User: The target is chorismate mutase from Burkholderiales.

Target sequence: MEDSELAALRIEIDKIDAHIVELLAQRFKITNQVGLLKAQKKLSVIDPEREARQAQRYAELANEFGMKPQVVQNLFRGIIDEVVSNHRVIAMQTAFQ

Starting binder: SEEELEKMLNVAYKAFEIESEEDKKAFREMVLKNPRAKRLKPGSLEWMKEMVKIYEELKKQRQ

Computed backbone of the complex, before any changes:
């Protein structure tokens, strides 16, 4: 089933995947800066009001780009869970200093 | 040493906002039973990452 048409589509998917990973890396860099700021100011790692606003925003973006809101929210749940884990590491590092 | 570990556990309690003595005891028991944590130097970055994983597991079990 590997014809030239299928191969071309897979190349396009690979390019998009590279951009997704690049954007995720940029996002984690910024959220790590947020994590450091929160640790320095002794703010809680979890912010439920912020998380609720993010979930609503992801649903709105999903609608804008023709995606199912639940799919986008589920994908971002994984991203946010990693951000929270990173923030906990940063909080612990800051507490050791 | 056990003293160093206890010092680092107290830092974790503060950083993760573990307040009840019941939760501190549960967290400590999970750390002591964790083979990966035993191989890591308390206070190292890798040890801290493992403490976060253990804490996240504790949160799932918290009743």
């Amino acid at each position: 089933m590997e014809d030239s048409e299928l191969a071309a589509l897979r190349i396009e998917i690979d390019k998009i995947d590279a951009h997704i990973v690049e954007l995720l890396a940029q996002r984690f860099k910024i959220t790590n800066q947020v994590g450091l700021l929160k640790a320095q100011k002794k703010l809680s790692v979890i912010d439920p009001e912020r998380e609720a606003r993010q979930a609503q925003r992801y649903a709105e973006l999903a609608n804008e780009f023709g995606m199912k809101p639940q799919v986008v929210q589920n994908l971002f749940r994984g991203i946010i869970d990693e951000v929270v884990s990173n923030h906990r590491v940063i909080a612990m590092q800051t507490a050791f200093q | 040493s056990e003293e160093e570990l206890e010092k680092m556990l107290n830092v974790a309690y503060k950083a993760f906002e573990i307040e009840s003595e019941e939760d501190k005891k549960a967290f400590r028991e999970m750390v002591l039973k964790n083979p990966r944590a035993k191989r890591l130097k308390p206070g190292s970055l890798e040890w801290m990452k493992e403490m976060v994983k253990i804490y996240e597991e504790l949160k799932k079990q918290r009743q």

All structures and changes in binding here are predicted, not measured.

For the first round, comment on whether the binder substitutions A15->N/F16->Y favour or disfavour binding.

Reply: They strongly disfavour predicted binding. In the starting design, A15 in helix 1 rests against target A91 and M92, and F16 against target R88 and M92. The variant has no reliable placement. Both substitutions add size and polarity beside a greasy methionine, so either could be responsible.

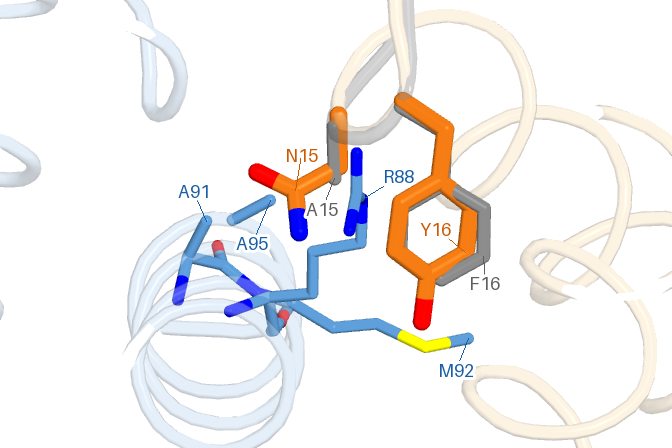
A15->N/F16->Y overlaid on the starting pose near target R88, A91 and M92, with old side chains gray, new ones orange and target residues blue. The close-ups each come from a single predicted structure, whose polar contacts are dashed; the discussion ignores those that don't recur across predictions.

User: Would A12->M/E56->R likely compromise the binder's hold?

Reply: Yes, severely, by prediction. A12 sits against target M92, while E56 in helix 4 hydrogen-bonds to target S85 and forms a salt bridge with target R88. No convincing complex emerges. Arginine would replace that attraction with repulsion, and methionine may crowd position 12.

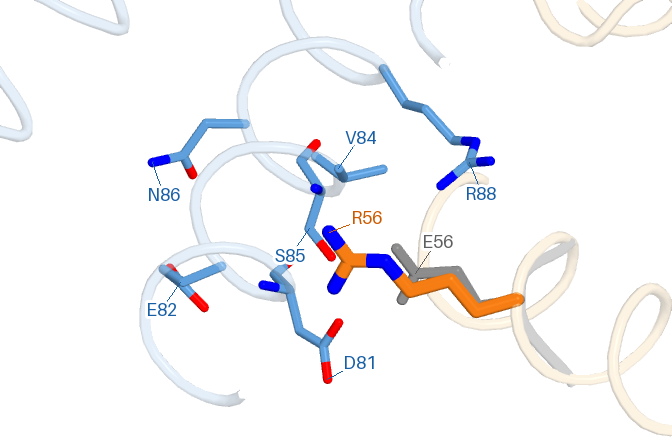
E56->R overlaid on the incumbent's pose near target S85 and R88.

User: True or false: A12->Q/E17->Y makes it a weaker binder.

Reply: True, it is predicted to be far weaker, with no dependable pose. Glutamine may be too long and polar for A12's spot against target M92. However, tyrosine also replaces a loop residue that grazes target S44, so the cause is unresolved.

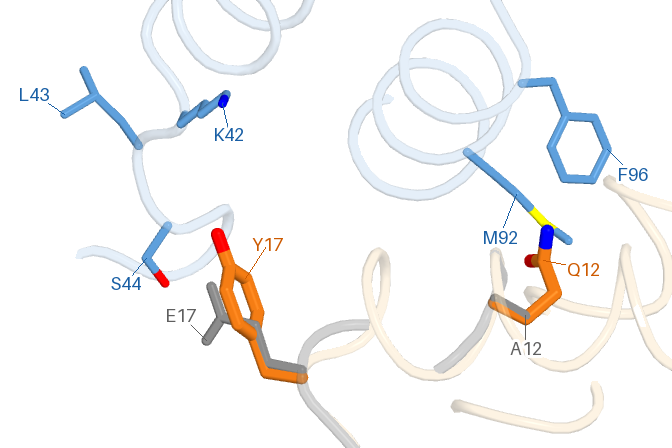
A12->Q/E17->Y overlaid on the incumbent's pose near target S44 and M92.

User: Is complex formation favoured or disfavoured by M8->Q/V52->R?

Reply: Disfavoured in the prediction. M8 lies against target F96, and V52 nestles among target S85, R88 and V89. The variant's placement is uncertain. Both sites lose hydrophobic character, and the new arginine would bring positive charge close to target R88.

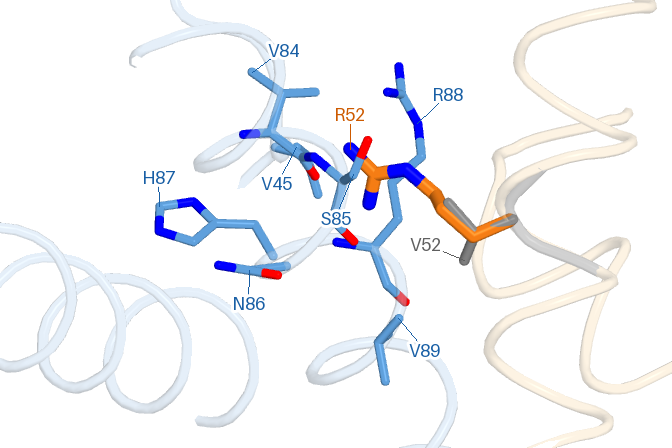
V52->R overlaid on the incumbent's pose near target S85, R88 and V89.

User: Assess whether F16->I/K49->D damages binding.

Reply: It does; predicted binding suffers. F16 covers target R88 and M92, whereas K49 only brushes target V89. Isoleucine branches near the backbone and may fit poorly, or aspartate may be unwelcome beside the valine. Without a trustworthy pose, both remain guesses.

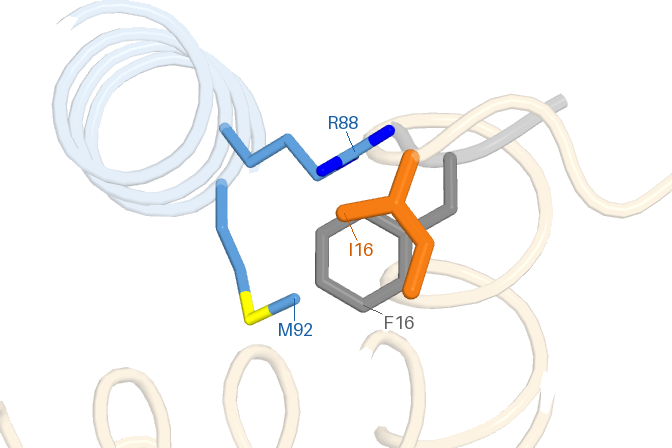
F16->I beside target R88 and M92.

User: Comment on whether M48->I/K59->I favours or disfavours binding.

Reply: It favours predicted binding, and this variant becomes the incumbent. I48 keeps methionine's contacts with target M92, Q93 and F96 and adds V89. K59 placed a positive charge near target R88, which the neutral I59 merely skims. Binder E56 also settles against target S85. Fuller packing and relief of repulsion could both contribute.

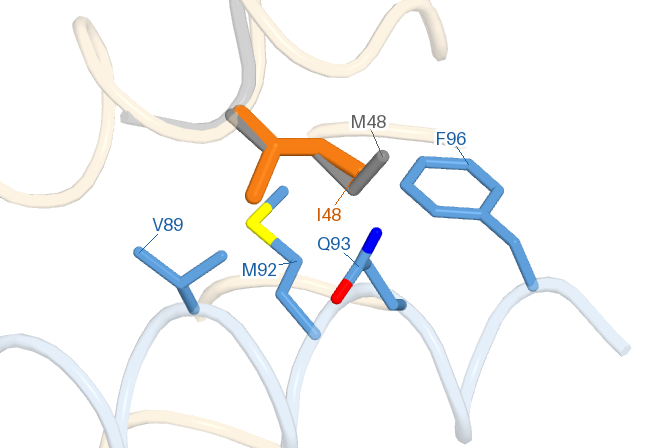
M48->I among target V89, M92, Q93 and F96.

User: Would V52->T/Y55->E likely compromise the hold?

Reply: Yes, the modelled hold is much poorer, and no clear pose remains. V52 contacts target R88 and V89, and Y55 lies along R88. Glutamate could pair with that arginine in principle, but losing the ring and making position 52 polar probably costs more.

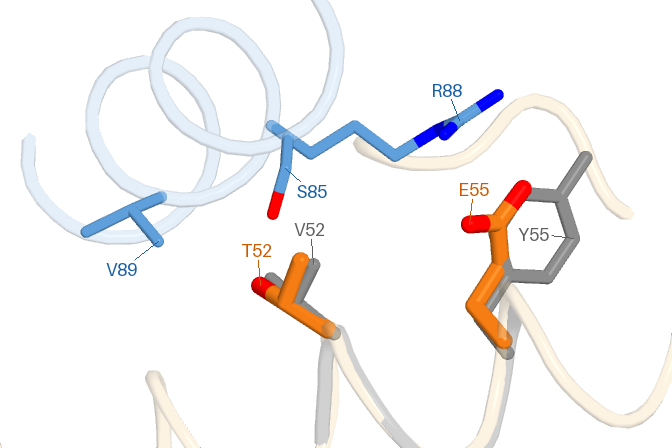
V52->T/Y55->E overlaid on the incumbent's pose near target R88 and V89.

User: True or false: M8->R/A15->L/I48->L weakens the binder.

Reply: True, predicted binding drops sharply, leaving no credible arrangement. The variant puts a charge where M8 meets target F96, adds bulk where A15 meets target A91 and M92, and reshapes I48, which touches four target residues. No single substitution can be blamed.

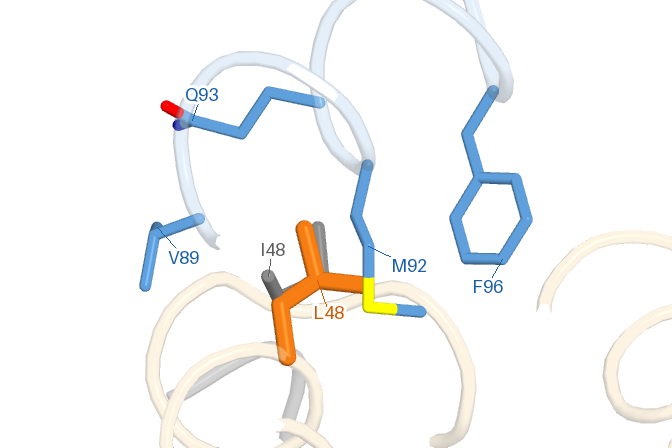
I48->L among target V89, M92, Q93 and F96.

User: Is complex formation favoured or disfavoured by V52->A/E56->D?

Reply: Strongly disfavoured, according to the prediction, with the pose left undefined. Both side chains shorten. Alanine may leave a gap against target R88 and V89, while aspartate keeps the charge but may not reach target S85 and R88 as glutamate does.

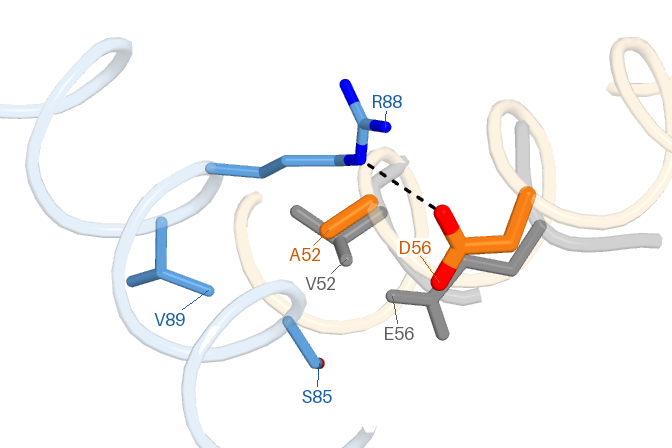
V52->A/E56->D near target S85, R88 and V89.

User: Assess whether E17->D/W47->F damages binding.

Reply: It doesn't; predicted binding is about level, and the incumbent stays. In the incumbent, E17 hydrogen-bonds to target S44, and W47 touches target M92 and F96. D17 hardly reaches the serine, and F47 has no lasting contact. Binder A15 loses target M92 and binder I48 loses target F96, while binder V11 gains M92. These losses appear tolerable, though the contacts don't show why.

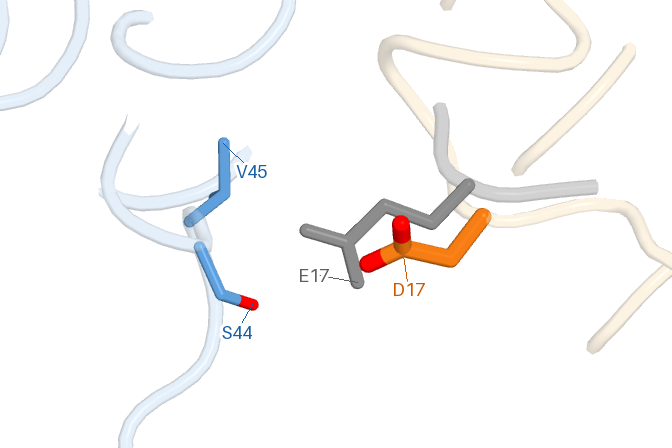
E17->D beside target S44 and V45.

User: Comment on whether E17->L/E56->A favours or disfavours binding.

Reply: It heavily disfavours predicted binding. Neither new residue engages the target, so the hydrogen bonds to target S44 and S85 and the salt bridge to R88 vanish. Binder W47 also leaves target M92. Since the previous round weakened position 17's contact at little cost, losing E56 is the likelier cause.

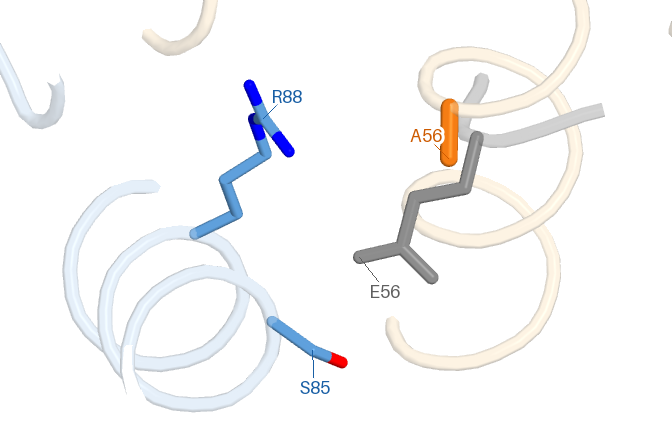
E56->A near target S85 and R88.

User: Would A15->S/F16->L likely compromise the hold?

Reply: Unlikely; the hold is predicted to tighten, making this the new incumbent. S15 keeps alanine's contact with target M92 but gives up A91, and L16 meets target R88 and M92 as phenylalanine did. Binder K49 now rests on target V89, while binder W47 loses target M92. Smaller bulk at 16 may let the helices seat better, but the contacts offer no clear explanation.

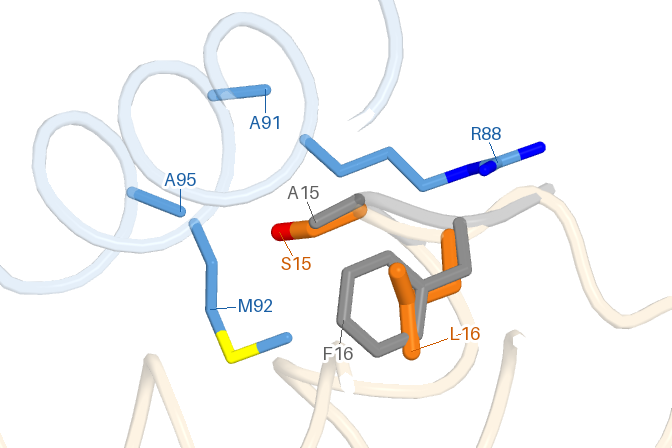
A15->S/F16->L near target R88, A91 and M92.

User: True or false: M8->Y/V52->F makes the binder weaker.

Reply: True, it is expected to be much weaker, and it finds no settled position. Tyrosine replaces M8 beside target F96, where a ring is chemically reasonable. Phenylalanine may be too large for the space V52 fills against target R88 and V89.

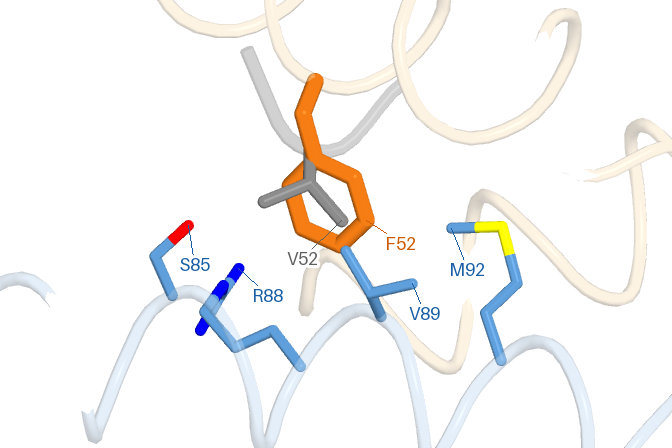
V52->F near target S85, R88, V89 and M92.

User: Is complex formation favoured or disfavoured by M8->Y/Y13->I/K53->R?

Reply: Favoured in the prediction, and all three carry forward. Y8 takes over methionine's contact with target F96, and binder S15 gains a hydrogen bond to the backbone of target M92. Positions 13 and 53 make no persistent contact before or after. Aromatic packing is a plausible benefit, although indirect effects of the other two are possible. Tolerance of Y8 here points to F52 as the previous round's problem.

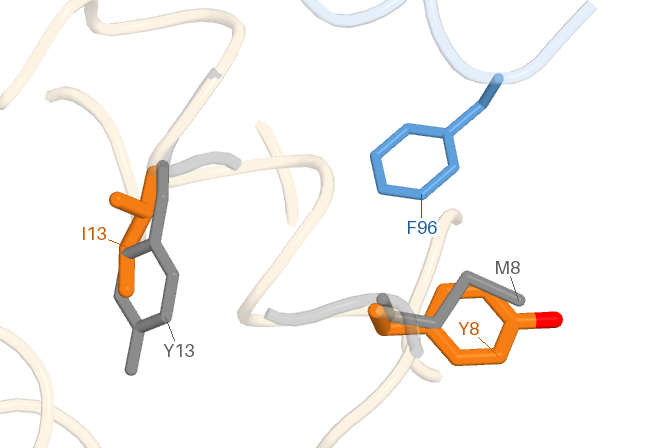
M8->Y/Y13->I, shown with target F96.

User: Assess whether Y8->I/I48->T damages binding.

Reply: It does; computed binding declines. I8 still touches target F96. T48 retains target V89, M92 and Q93 but loses F96. It hydrogen-bonds to Q93, as do the backbones of the binder's own G43 and S44. Those new bonds apparently fail to repay reduced hydrophobic cover around the phenylalanine.

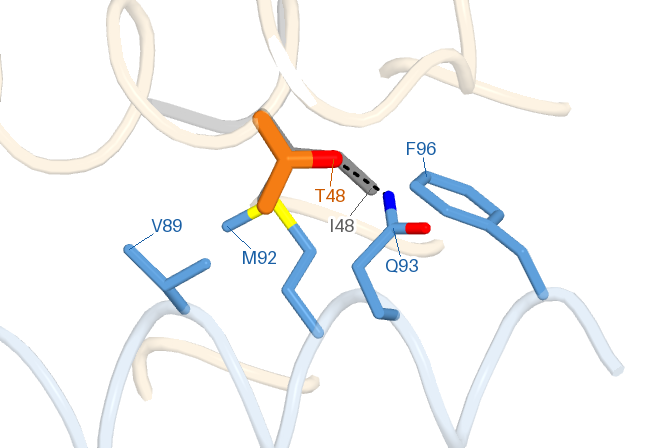
I48->T among target V89, M92, Q93 and F96.

User: Comment on whether Y8->K/S15->I/I48->Y favours or disfavours binding.

Reply: It greatly disfavours predicted binding, and no reliable complex is modelled. Lysine replaces the ring against target F96, isoleucine removes the hydroxyl that bonds to target M92's backbone, and tyrosine may overfill I48's site. Any of these could matter.

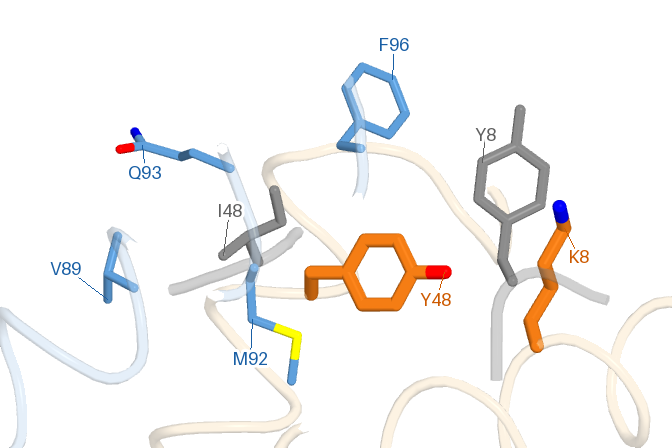
Y8->K/I48->Y near target V89, M92, Q93 and F96.

User: Would W47->L/I48->M likely compromise the hold?

Reply: Yes, the predicted hold loosens. L47 lacks tryptophan's contact with target F96, and M48 keeps target M92, Q93 and F96 but misses V89. Binder S15 also loses its hydrogen bond to the target backbone. This fits a preference for isoleucine at 48, without isolating it.

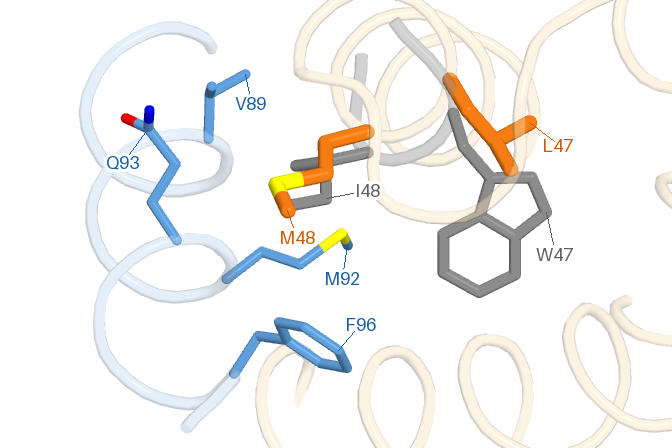
W47->L/I48->M near target V89, M92, Q93 and F96.

User: True or false: E56->Y/I59->V weakens the binder.

Reply: True, it is modelled as weaker. Y56 lies against target S85 and R88 and hydrogen-bonds to R88, but the salt bridge and the bond to S85 are gone. V59 loses isoleucine's faint touch on target R88, and binder E17 no longer leans on target S44. A neutral hydrogen bond seems a poor replacement for the charge pair.

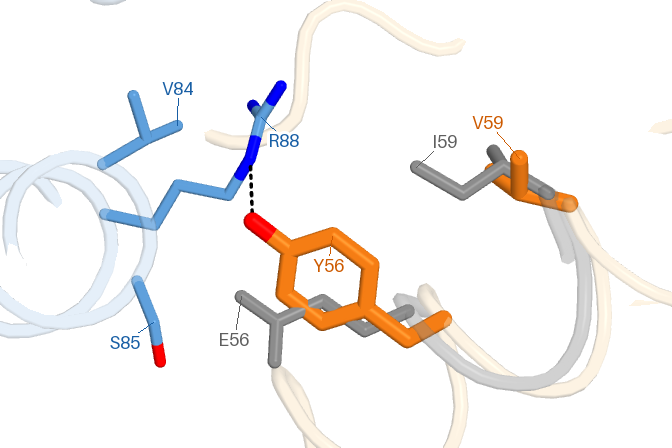
E56->Y/I59->V near target V84, S85 and R88.

User: Is complex formation favoured or disfavoured by I48->Y/V52->Q?

Reply: Markedly disfavoured in the prediction, with no well-defined pose. I48 and V52 both press against target V89. A large ring and a longer polar side chain probably disrupt that compact hydrophobic fit.

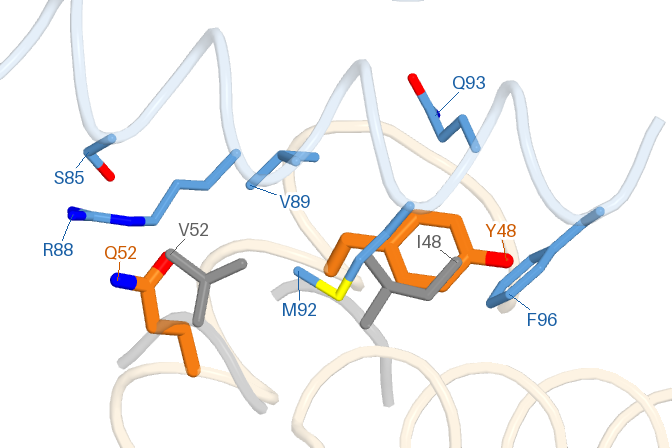
I48->Y/V52->Q near target R88, V89, M92, Q93 and F96.

User: Which design is best overall, and what does this target want?

Reply: The incumbent carries M8->Y/Y13->I/A15->S/F16->L/M48->I/K53->R/K59->I. It is predicted to bind far better than the start, with a confidently modelled interface.

Final binder: SEEELEKYLNVAIKSLEIESEEDKKAFREMVLKNPRAKRLKPGSLEWIKEMVRIYEELIKQRQ

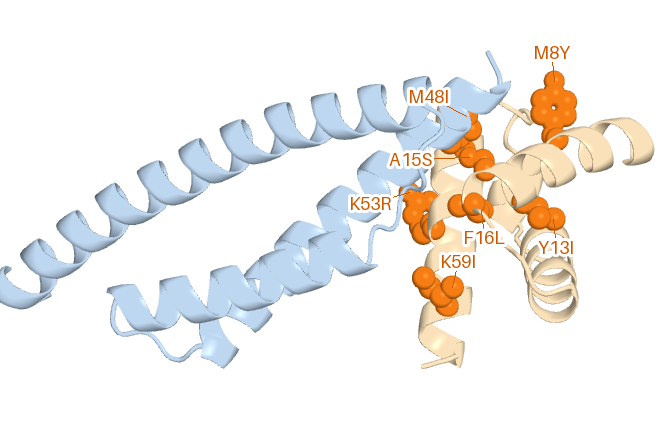
The whole final complex, with the target pale blue, the binder pale orange and side chains that differ from the start as orange spheres.

The predictions favour binder helices 1 and 4 closing around one target helix, from S85 to F96. Because substitutions always came in groups, individual preferences are inferences.

Target V89, M92 and F96 call for closely fitted hydrophobic partners: compact, branched I48 and V52, leucine at 16 and aromatic Y8, supported by binder V11 and M51. Binder positions 12 and 15 do best small, with serine at 15 able to bond to the target backbone. Target S85 and R88 favour glutamate at binder position 56, with Y55 alongside the arginine and a neutral residue at 59. Binder positions 17 and 47 appear more forgiving.

The predictions argue against bulk at 12, 15 or 52, large rings or polar residues at 48, positive charge at 8 or near target R88, and replacing V52 or E56, even conservatively. Extra hydrogen bonds are not expected to make up for lost hydrophobic packing.